Student: The site on RsfS, the bacterial ribosomal silencing factor, mixes aliphatic and aromatic side chains with several acidic ones. How can a nanobody cover the greasy parts while accommodating charges that prefer water?

The target sequence is: MTNLATKNSDNLREIILEGLSDGKASDLKVFEVRDLTTIADYMVIATGTSTRQVKALSQRVSTLVKDAGYLVHGIEGEIGYEWVLVDVGDVLVHIMHPDTRAFYQLERLWESHVGT

The starting nanobody, numbered sequentially rather than by an antibody scheme, is: QVQLVETGGGLVQAGGSLRLSCAASGRTAIFFNIAWFRQAPGTEREFVALITPVGNTYYADSVKGRFVISRDNDKNMAYLQMNSLKSEDTAIYYCGAVLRVPEDEIGDPDKYSYWGQGTQVTVSS

Backbone model:
Amino acid sequence: MTNLATKNSDNLREIILEGLSDGKASDLKVFEVRDLTTIADYMVIATGTSTRQVKALSQRVSTLVKDAGYLVHGIEGEIGYEWVLVDVGDVLVHIMHPDTRAFYQLERLWESHVGT
Amino acid sequence: QVQLVETGGGLVQAGGSLRLSCAASGRTAIFFNIAWFRQAPGTEREFVALITPVGNTYYADSVKGRFVISRDNDKNMAYLQMNSLKSEDTAIYYCGAVLRVPEDEIGDPDKYSYWGQGTQVTVSS
């Protein structure tokens, strides 16, 4: 029997990745985190090269997932647009300016879980 | 979307120690910077310490070497271990959260998106 929740989060992930790619996001990375945390199945990290592109990417992702029938649980960071977090439930989307991404190194959240 | 609750305040003699806790709730709380500020009567909120989601830490000069900030993302907790307490450390301590703050602005309370209600620390001489 196929796990419908897994198929749902995989479809959501693909919609988000396609939207970010179409929006010309750089350094796109996907982490499967369902075995590391209960918050989500995937964490997606993408770079916008300006705060304007970060804003545009966040709006594109939000629109695409809503149009596909998914709930956006929340958006953080919409004031400065150096780091926007779009919470789409099973997928968490981080859209970051390059300097902010290099500074925060969010990938390390999962490295300690993997390294232990 | 993030809620913060401070605990662990109290009365302590100078030279003593206290550990403050900041319980964070919300789906995305683990991605936030967590900071401690303090405020004595008649003063502005003063930055104490900040910890990033991945564990990088920053301290005000007045507490460096005496205070240690830490976090446990599995429990959605941040902690402030306060050692060698002085009467000047007497204040209400607040935890605050923000997704992104420039390093040169971490001391500006207006940059933080969420705050707890505070916990009193009183250091008697």

Tutor: We can compare each candidate with the working design, the best one so far. All structures and binding outcomes here are a model's predictions, not measurements. At the outset, CDR1 lies mainly against the target's strands, CDR2 meets a helical stretch, and CDR3 reaches both.

Student: What does Phe32Gly/Tyr58Lys do, in CDR1 and CDR2?

Tutor: It comes out far behind in the prediction. Binder Phe32 originally rests against target Glu76, and binder Tyr58 against target Phe103. With both rings gone, the nanobody cannot be placed reliably, so there are no new contacts to interpret, and neither substitution can be blamed alone.

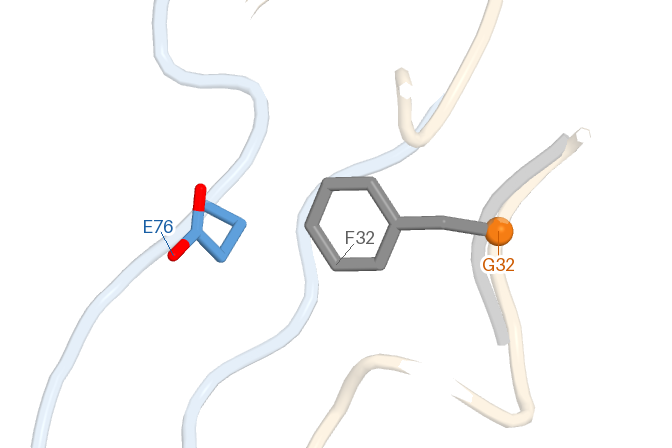
Phe32Gly is shown near target Glu76, with the old side chain gray, the new one orange and target residues blue. These views use one predicted model apiece and draw its polar contacts as dashes; the text goes by what most predictions agree on, which may be fewer bonds.

Student: And Arg27Met, in CDR1?

Tutor: That is computed to be unfavorable. Binder Arg27 forms a salt bridge with target Asp87 and hydrogen bonds to the target backbone at Ile39 and Gly89. Methionine only grazes Ile39 and Asp87, and probably suffers from lacking arginine's charge and hydrogen bond donors.

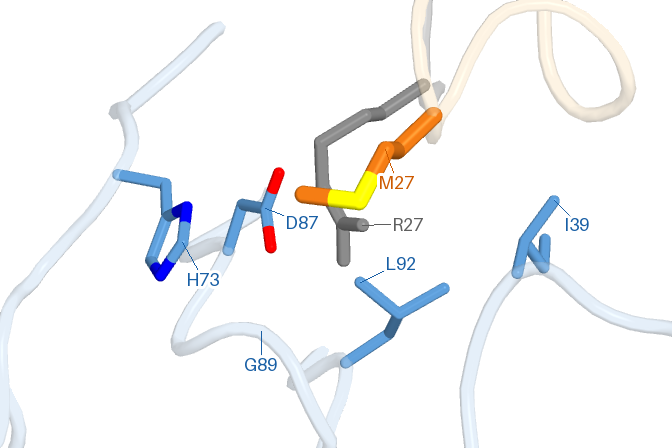
Arg27Met is shown with target Ile39, Asp87 and Gly89.

Student: How does Ser113Arg fare in CDR3?

Tutor: It scores above the start and enters the working design. Serine has no consistent target contact, while arginine just reaches target Glu76. A positive charge near that carboxylate plausibly helps, though so light a contact is thin evidence.

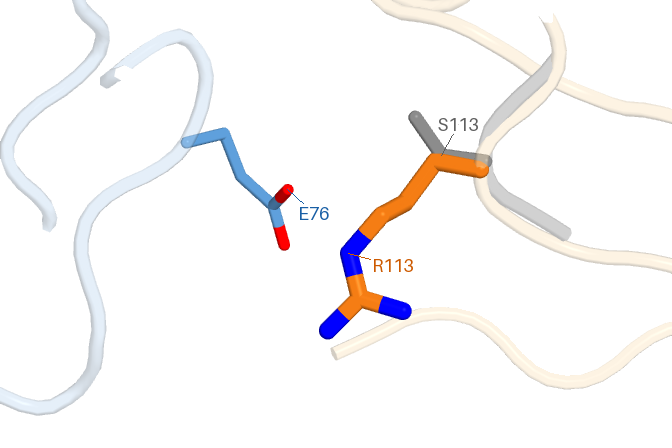
Ser113Arg appears beside target Glu76.

Student: What about Phe32Trp?

Tutor: It is expected to be a much weaker binder. Either ring lies against target Glu76, but with tryptophan present, binder Tyr114 loses its packing against that same glutamate. The larger ring may crowd a neighbor sharing its patch of target.

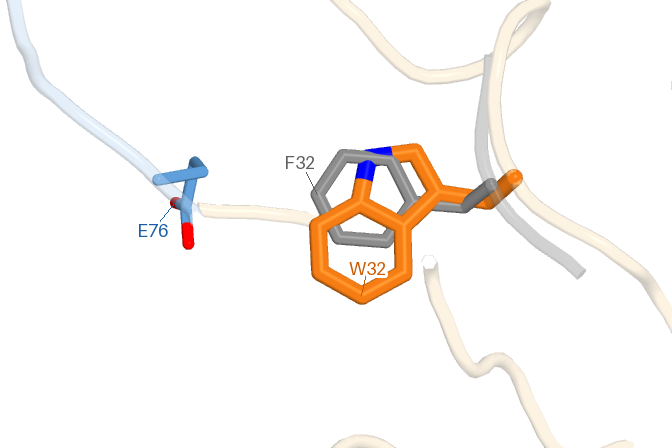
Phe32Trp is drawn with target Glu76.

Student: What happens with Thr52Arg/Tyr114Thr, in CDR2 and CDR3?

Tutor: This candidate scores far below the working design. Binder Thr52 sits against target Tyr104; arginine instead hydrogen bonds to it and touches target Phe103. Threonine at binder position 114 gives up tyrosine's hydrogen bond and packing with target Glu76. Packing also disappears between binder Asn33 and target Tyr104, and between binder Arg100 and target Trp83. The losses seem to outweigh the gains, but the substitutions cannot be judged separately.

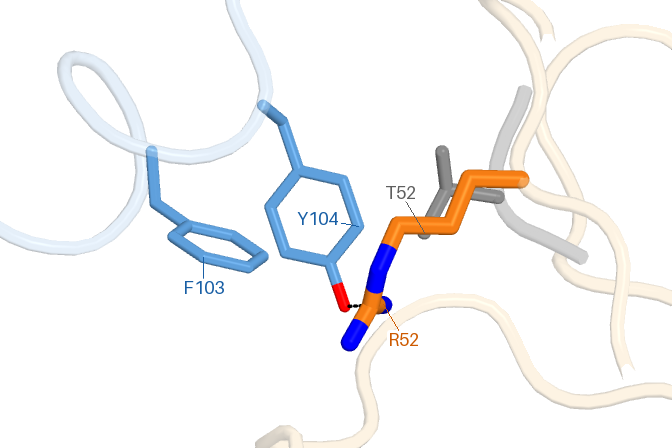
Thr52Arg is shown with target Phe103 and Tyr104.

Student: And Leu99Phe, in CDR3?

Tutor: It comes out behind in the prediction. Binder Leu99 nestles among target Glu76, Trp83 and Leu85. Phenylalanine keeps those and adds target Gly77, but binder Asn33 loses its hydrogen bond and packing with target Tyr104, and binder Pro53 leaves target Leu106. Extra bulk here may shift the other loops out of position.

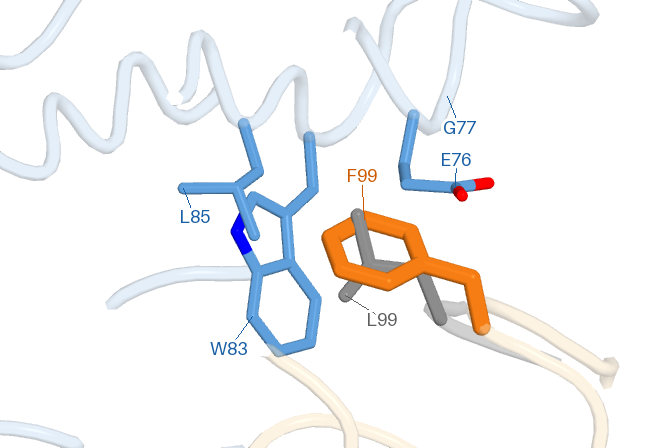
Leu99Phe appears among target Glu76, Gly77, Trp83 and Leu85.

Student: Staying in CDR3, what of Val101Ile/Glu103Pro?

Tutor: The pair is computed to be favorable, and both join Arg113 in the working design. Binder residue 101 keeps its backbone hydrogen bond to target Tyr104. At binder position 103, glutamate hardly reaches target Phe103, whereas proline settles against it. Proline's nonpolar ring may suit that aromatic surface and stiffen the loop, although isoleucine could also contribute.

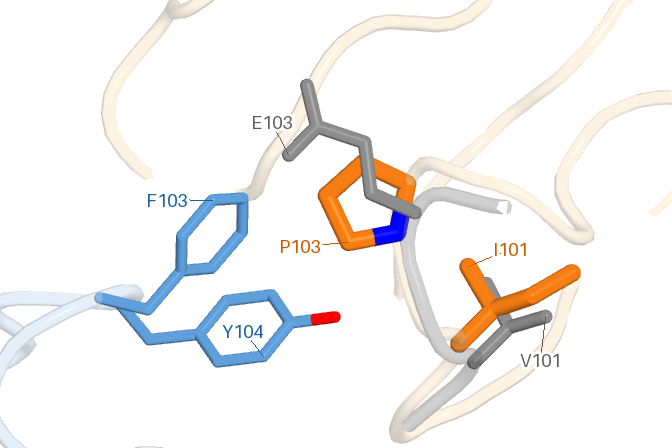
Val101Ile/Glu103Pro is drawn with target Phe103 and Tyr104.

Student: How does Asn33Leu do in CDR1?

Tutor: It is expected to be a far weaker binder. Asparagine both touches target Tyr104 and hydrogen bonds to it; leucine, similar in size, keeps only the packing. Binder Pro53 also loses contact with that tyrosine, though binder Arg27 gains packing against target Asp87. The tyrosine appears to need a polar partner here.

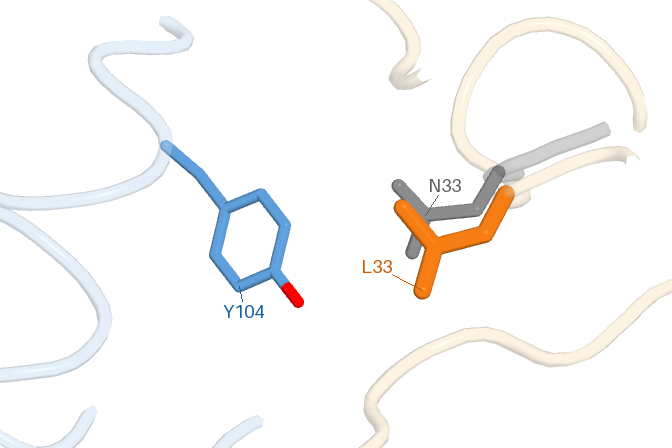
Asn33Leu is shown beside target Tyr104.

Student: What is the result for Arg27Leu/Leu99Tyr?

Tutor: It scores far below the working design, and the model finds no dependable bound arrangement. Leucine cannot reproduce binder Arg27's salt bridge and hydrogen bonds, and tyrosine needs more room than binder Leu99 beside target Trp83 and Leu85. Both concerns echo the earlier single substitutions, but remain inferences.

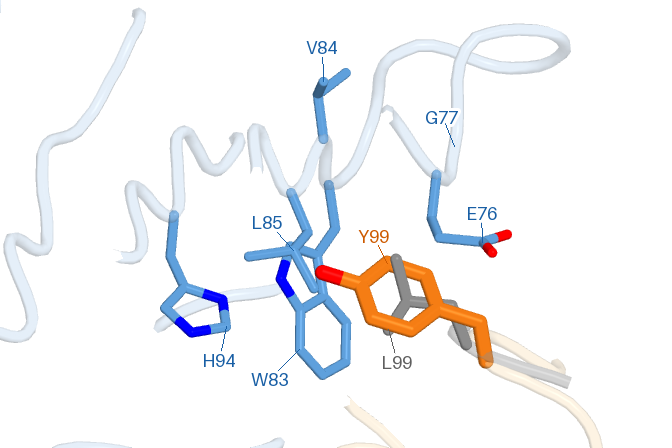
Leu99Tyr appears with target residues including Glu76, Trp83 and Leu85.

Student: And Arg100Lys, in CDR3?

Tutor: That is computed to be strongly unfavorable. In the working design, binder Arg100 forms a salt bridge with target Glu82 and lies against target Glu82, Thr100 and Tyr104. Lysine retains the Glu82 interactions and picks up target Trp83, but loses Thr100 and Tyr104. Charge alone seems insufficient; arginine's broad, flat end may matter more.

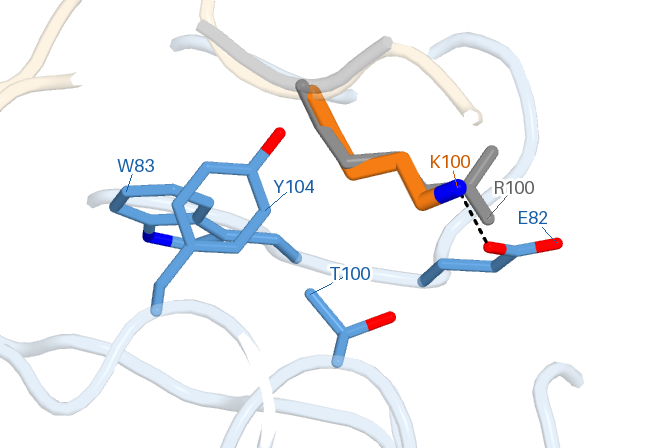
Arg100Lys is drawn with target Glu82, Trp83, Thr100 and Tyr104.

Student: What about Arg100Phe?

Tutor: It comes out ahead in the prediction and is carried forward. The salt bridge goes, but the ring covers target Glu82, Thr100 and Tyr104 and adds Trp83. Taken with the lysine result, this suggests that a flat group spanning the patch is worth more than pairing with its charge.

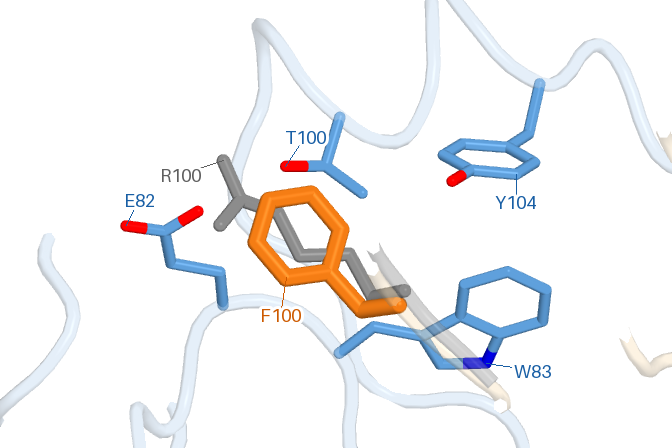
Arg100Phe is shown among target Glu82, Trp83, Thr100 and Tyr104.

Student: How does Asn33Phe/Ile101Lys compare?

Tutor: It falls far behind in the prediction. Binder Phe33 touches target Tyr104 without asparagine's hydrogen bond, and binder Lys101 lacks the backbone hydrogen bond that isoleucine makes to the same tyrosine. Binder Ile30 and Pro53 lose target Ile39 and Leu106 respectively, while binder Phe31 gains Leu106. Depriving the tyrosine of these polar partners is a likely cause, though each substitution's share is unknown.

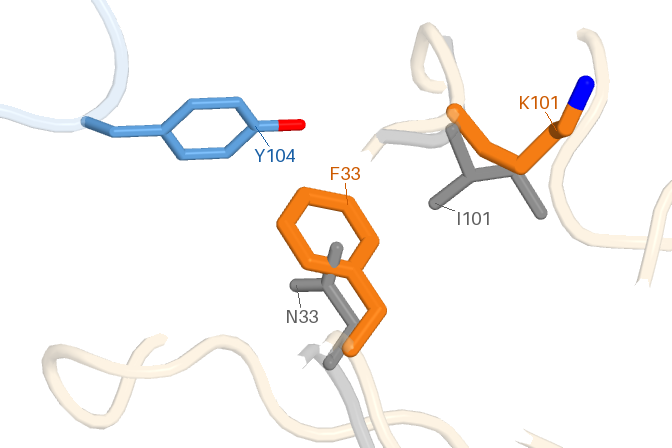
Asn33Phe/Ile101Lys appears with target Tyr104.

Student: And Asn56Asp/Phe100Leu, in CDR2 and CDR3?

Tutor: This candidate is expected to be a much weaker binder. Binder Asn56 only brushes target Phe103, whereas aspartate forms a salt bridge with target Arg108, and binder Phe31 gains target Leu85. Yet leucine at binder position 100 keeps only target Glu82 and Tyr104, dropping Trp83 and Thr100. That fits a need for a broad side chain, although aspartate may carry its own cost in shedding water.

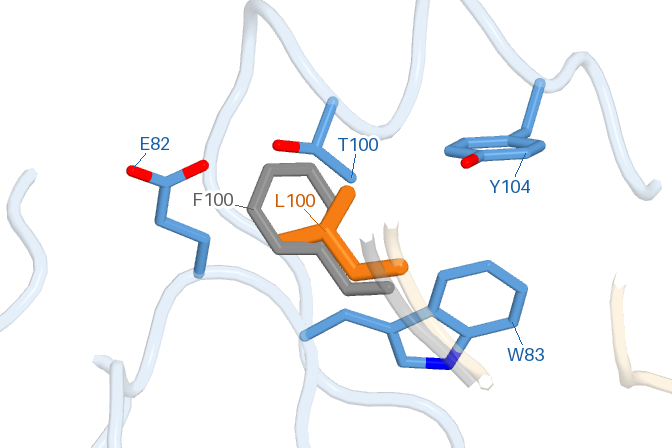
Phe100Leu is drawn with target Glu82, Trp83, Thr100 and Tyr104.

Student: What does Arg113Lys do?

Tutor: It scores about level with the working design, which keeps arginine. By this stage binder Arg113 forms a salt bridge with target Glu76, and lysine does the same. Here positive charge seems to count for more than shape.

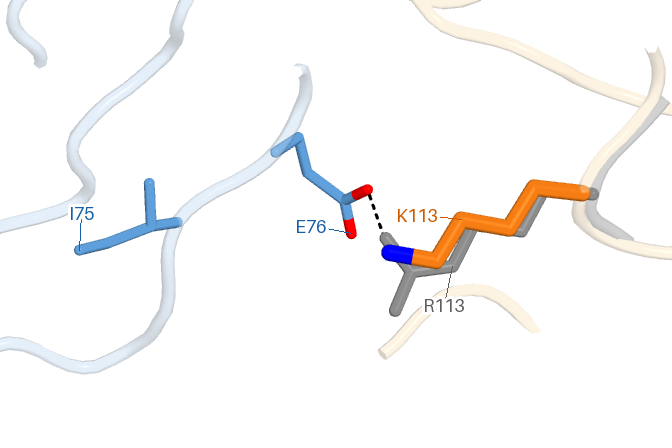
Arg113Lys is shown beside target Ile75 and Glu76.

Student: And Phe31Ala, in CDR1?

Tutor: It is computed to be highly unfavorable. Binder Phe31 sits in a largely hydrophobic pocket of target Ile39, Met43, Leu92, His94, Leu109 and Trp110. Alanine merely skims target Trp83, Leu85 and His94. Binder Ile30 also loses target Ile39, while binder Arg27 gains packing against target Asp87. A methyl group presumably leaves most of the pocket empty.

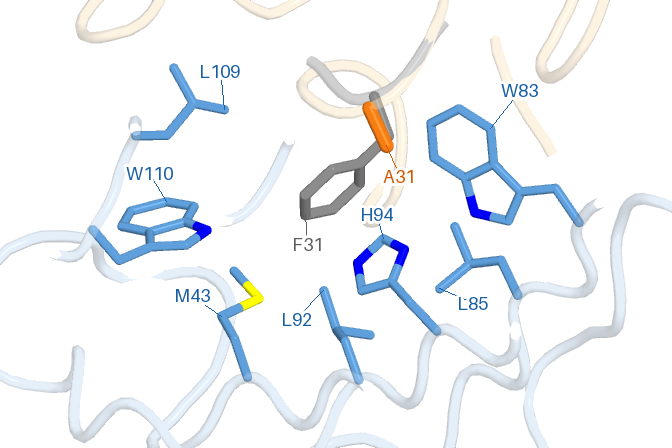
Phe31Ala appears with target residues including Met43, Leu92, His94, Leu109 and Trp110.

Student: Which design is best overall?

Tutor: The one carrying Arg100Phe/Val101Ile/Glu103Pro/Ser113Arg, all in CDR3, which is expected to be a far stronger binder than the start and has a confidently modelled interface.

Its sequence is: QVQLVETGGGLVQAGGSLRLSCAASGRTAIFFNIAWFRQAPGTEREFVALITPVGNTYYADSVKGRFVISRDNDKNMAYLQMNSLKSEDTAIYYCGAVLFIPPDEIGDPDKYRYWGQGTQVTVSS

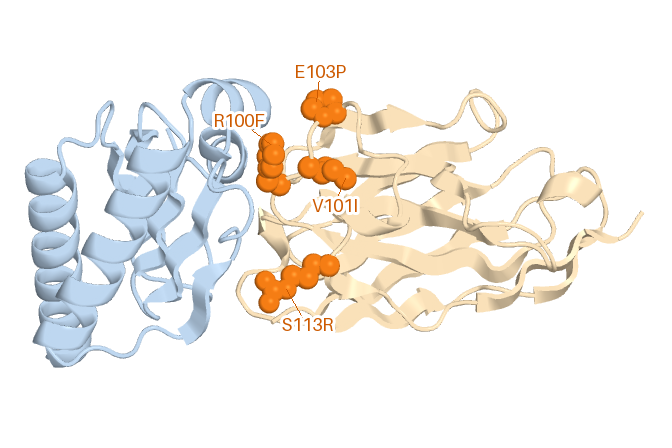
The final complex is shown with the target pale blue, the binder pale orange and the side chains that differ from the start as orange spheres.

Student: So what does this target want from a binder?

Tutor: The predictions favor fitted nonpolar packing with specific polar partners around it. On the binder, that means Phe31 in the hydrophobic pocket, Leu99 against target Trp83 and Leu85, and a flat ring at position 100. Binder Ile101 and Pro103 are favored as a pair, with the proline against target Phe103.

For polar contacts, they favor binder Arg27 at target Asp87 and the nearby backbone, and hydrogen bonds to target Tyr104 from binder Asn33 and the backbone of residue 101. Target Glu76 is best served by binder Phe32, Tyr114 and a positive side chain at 113.

They argue against shrinking binder Phe31, enlarging binder Phe32 or Leu99, making binder positions 27 or 33 nonpolar, and putting lysine at binder position 100. They also caution against gaining a contact at the expense of those its neighbors already make.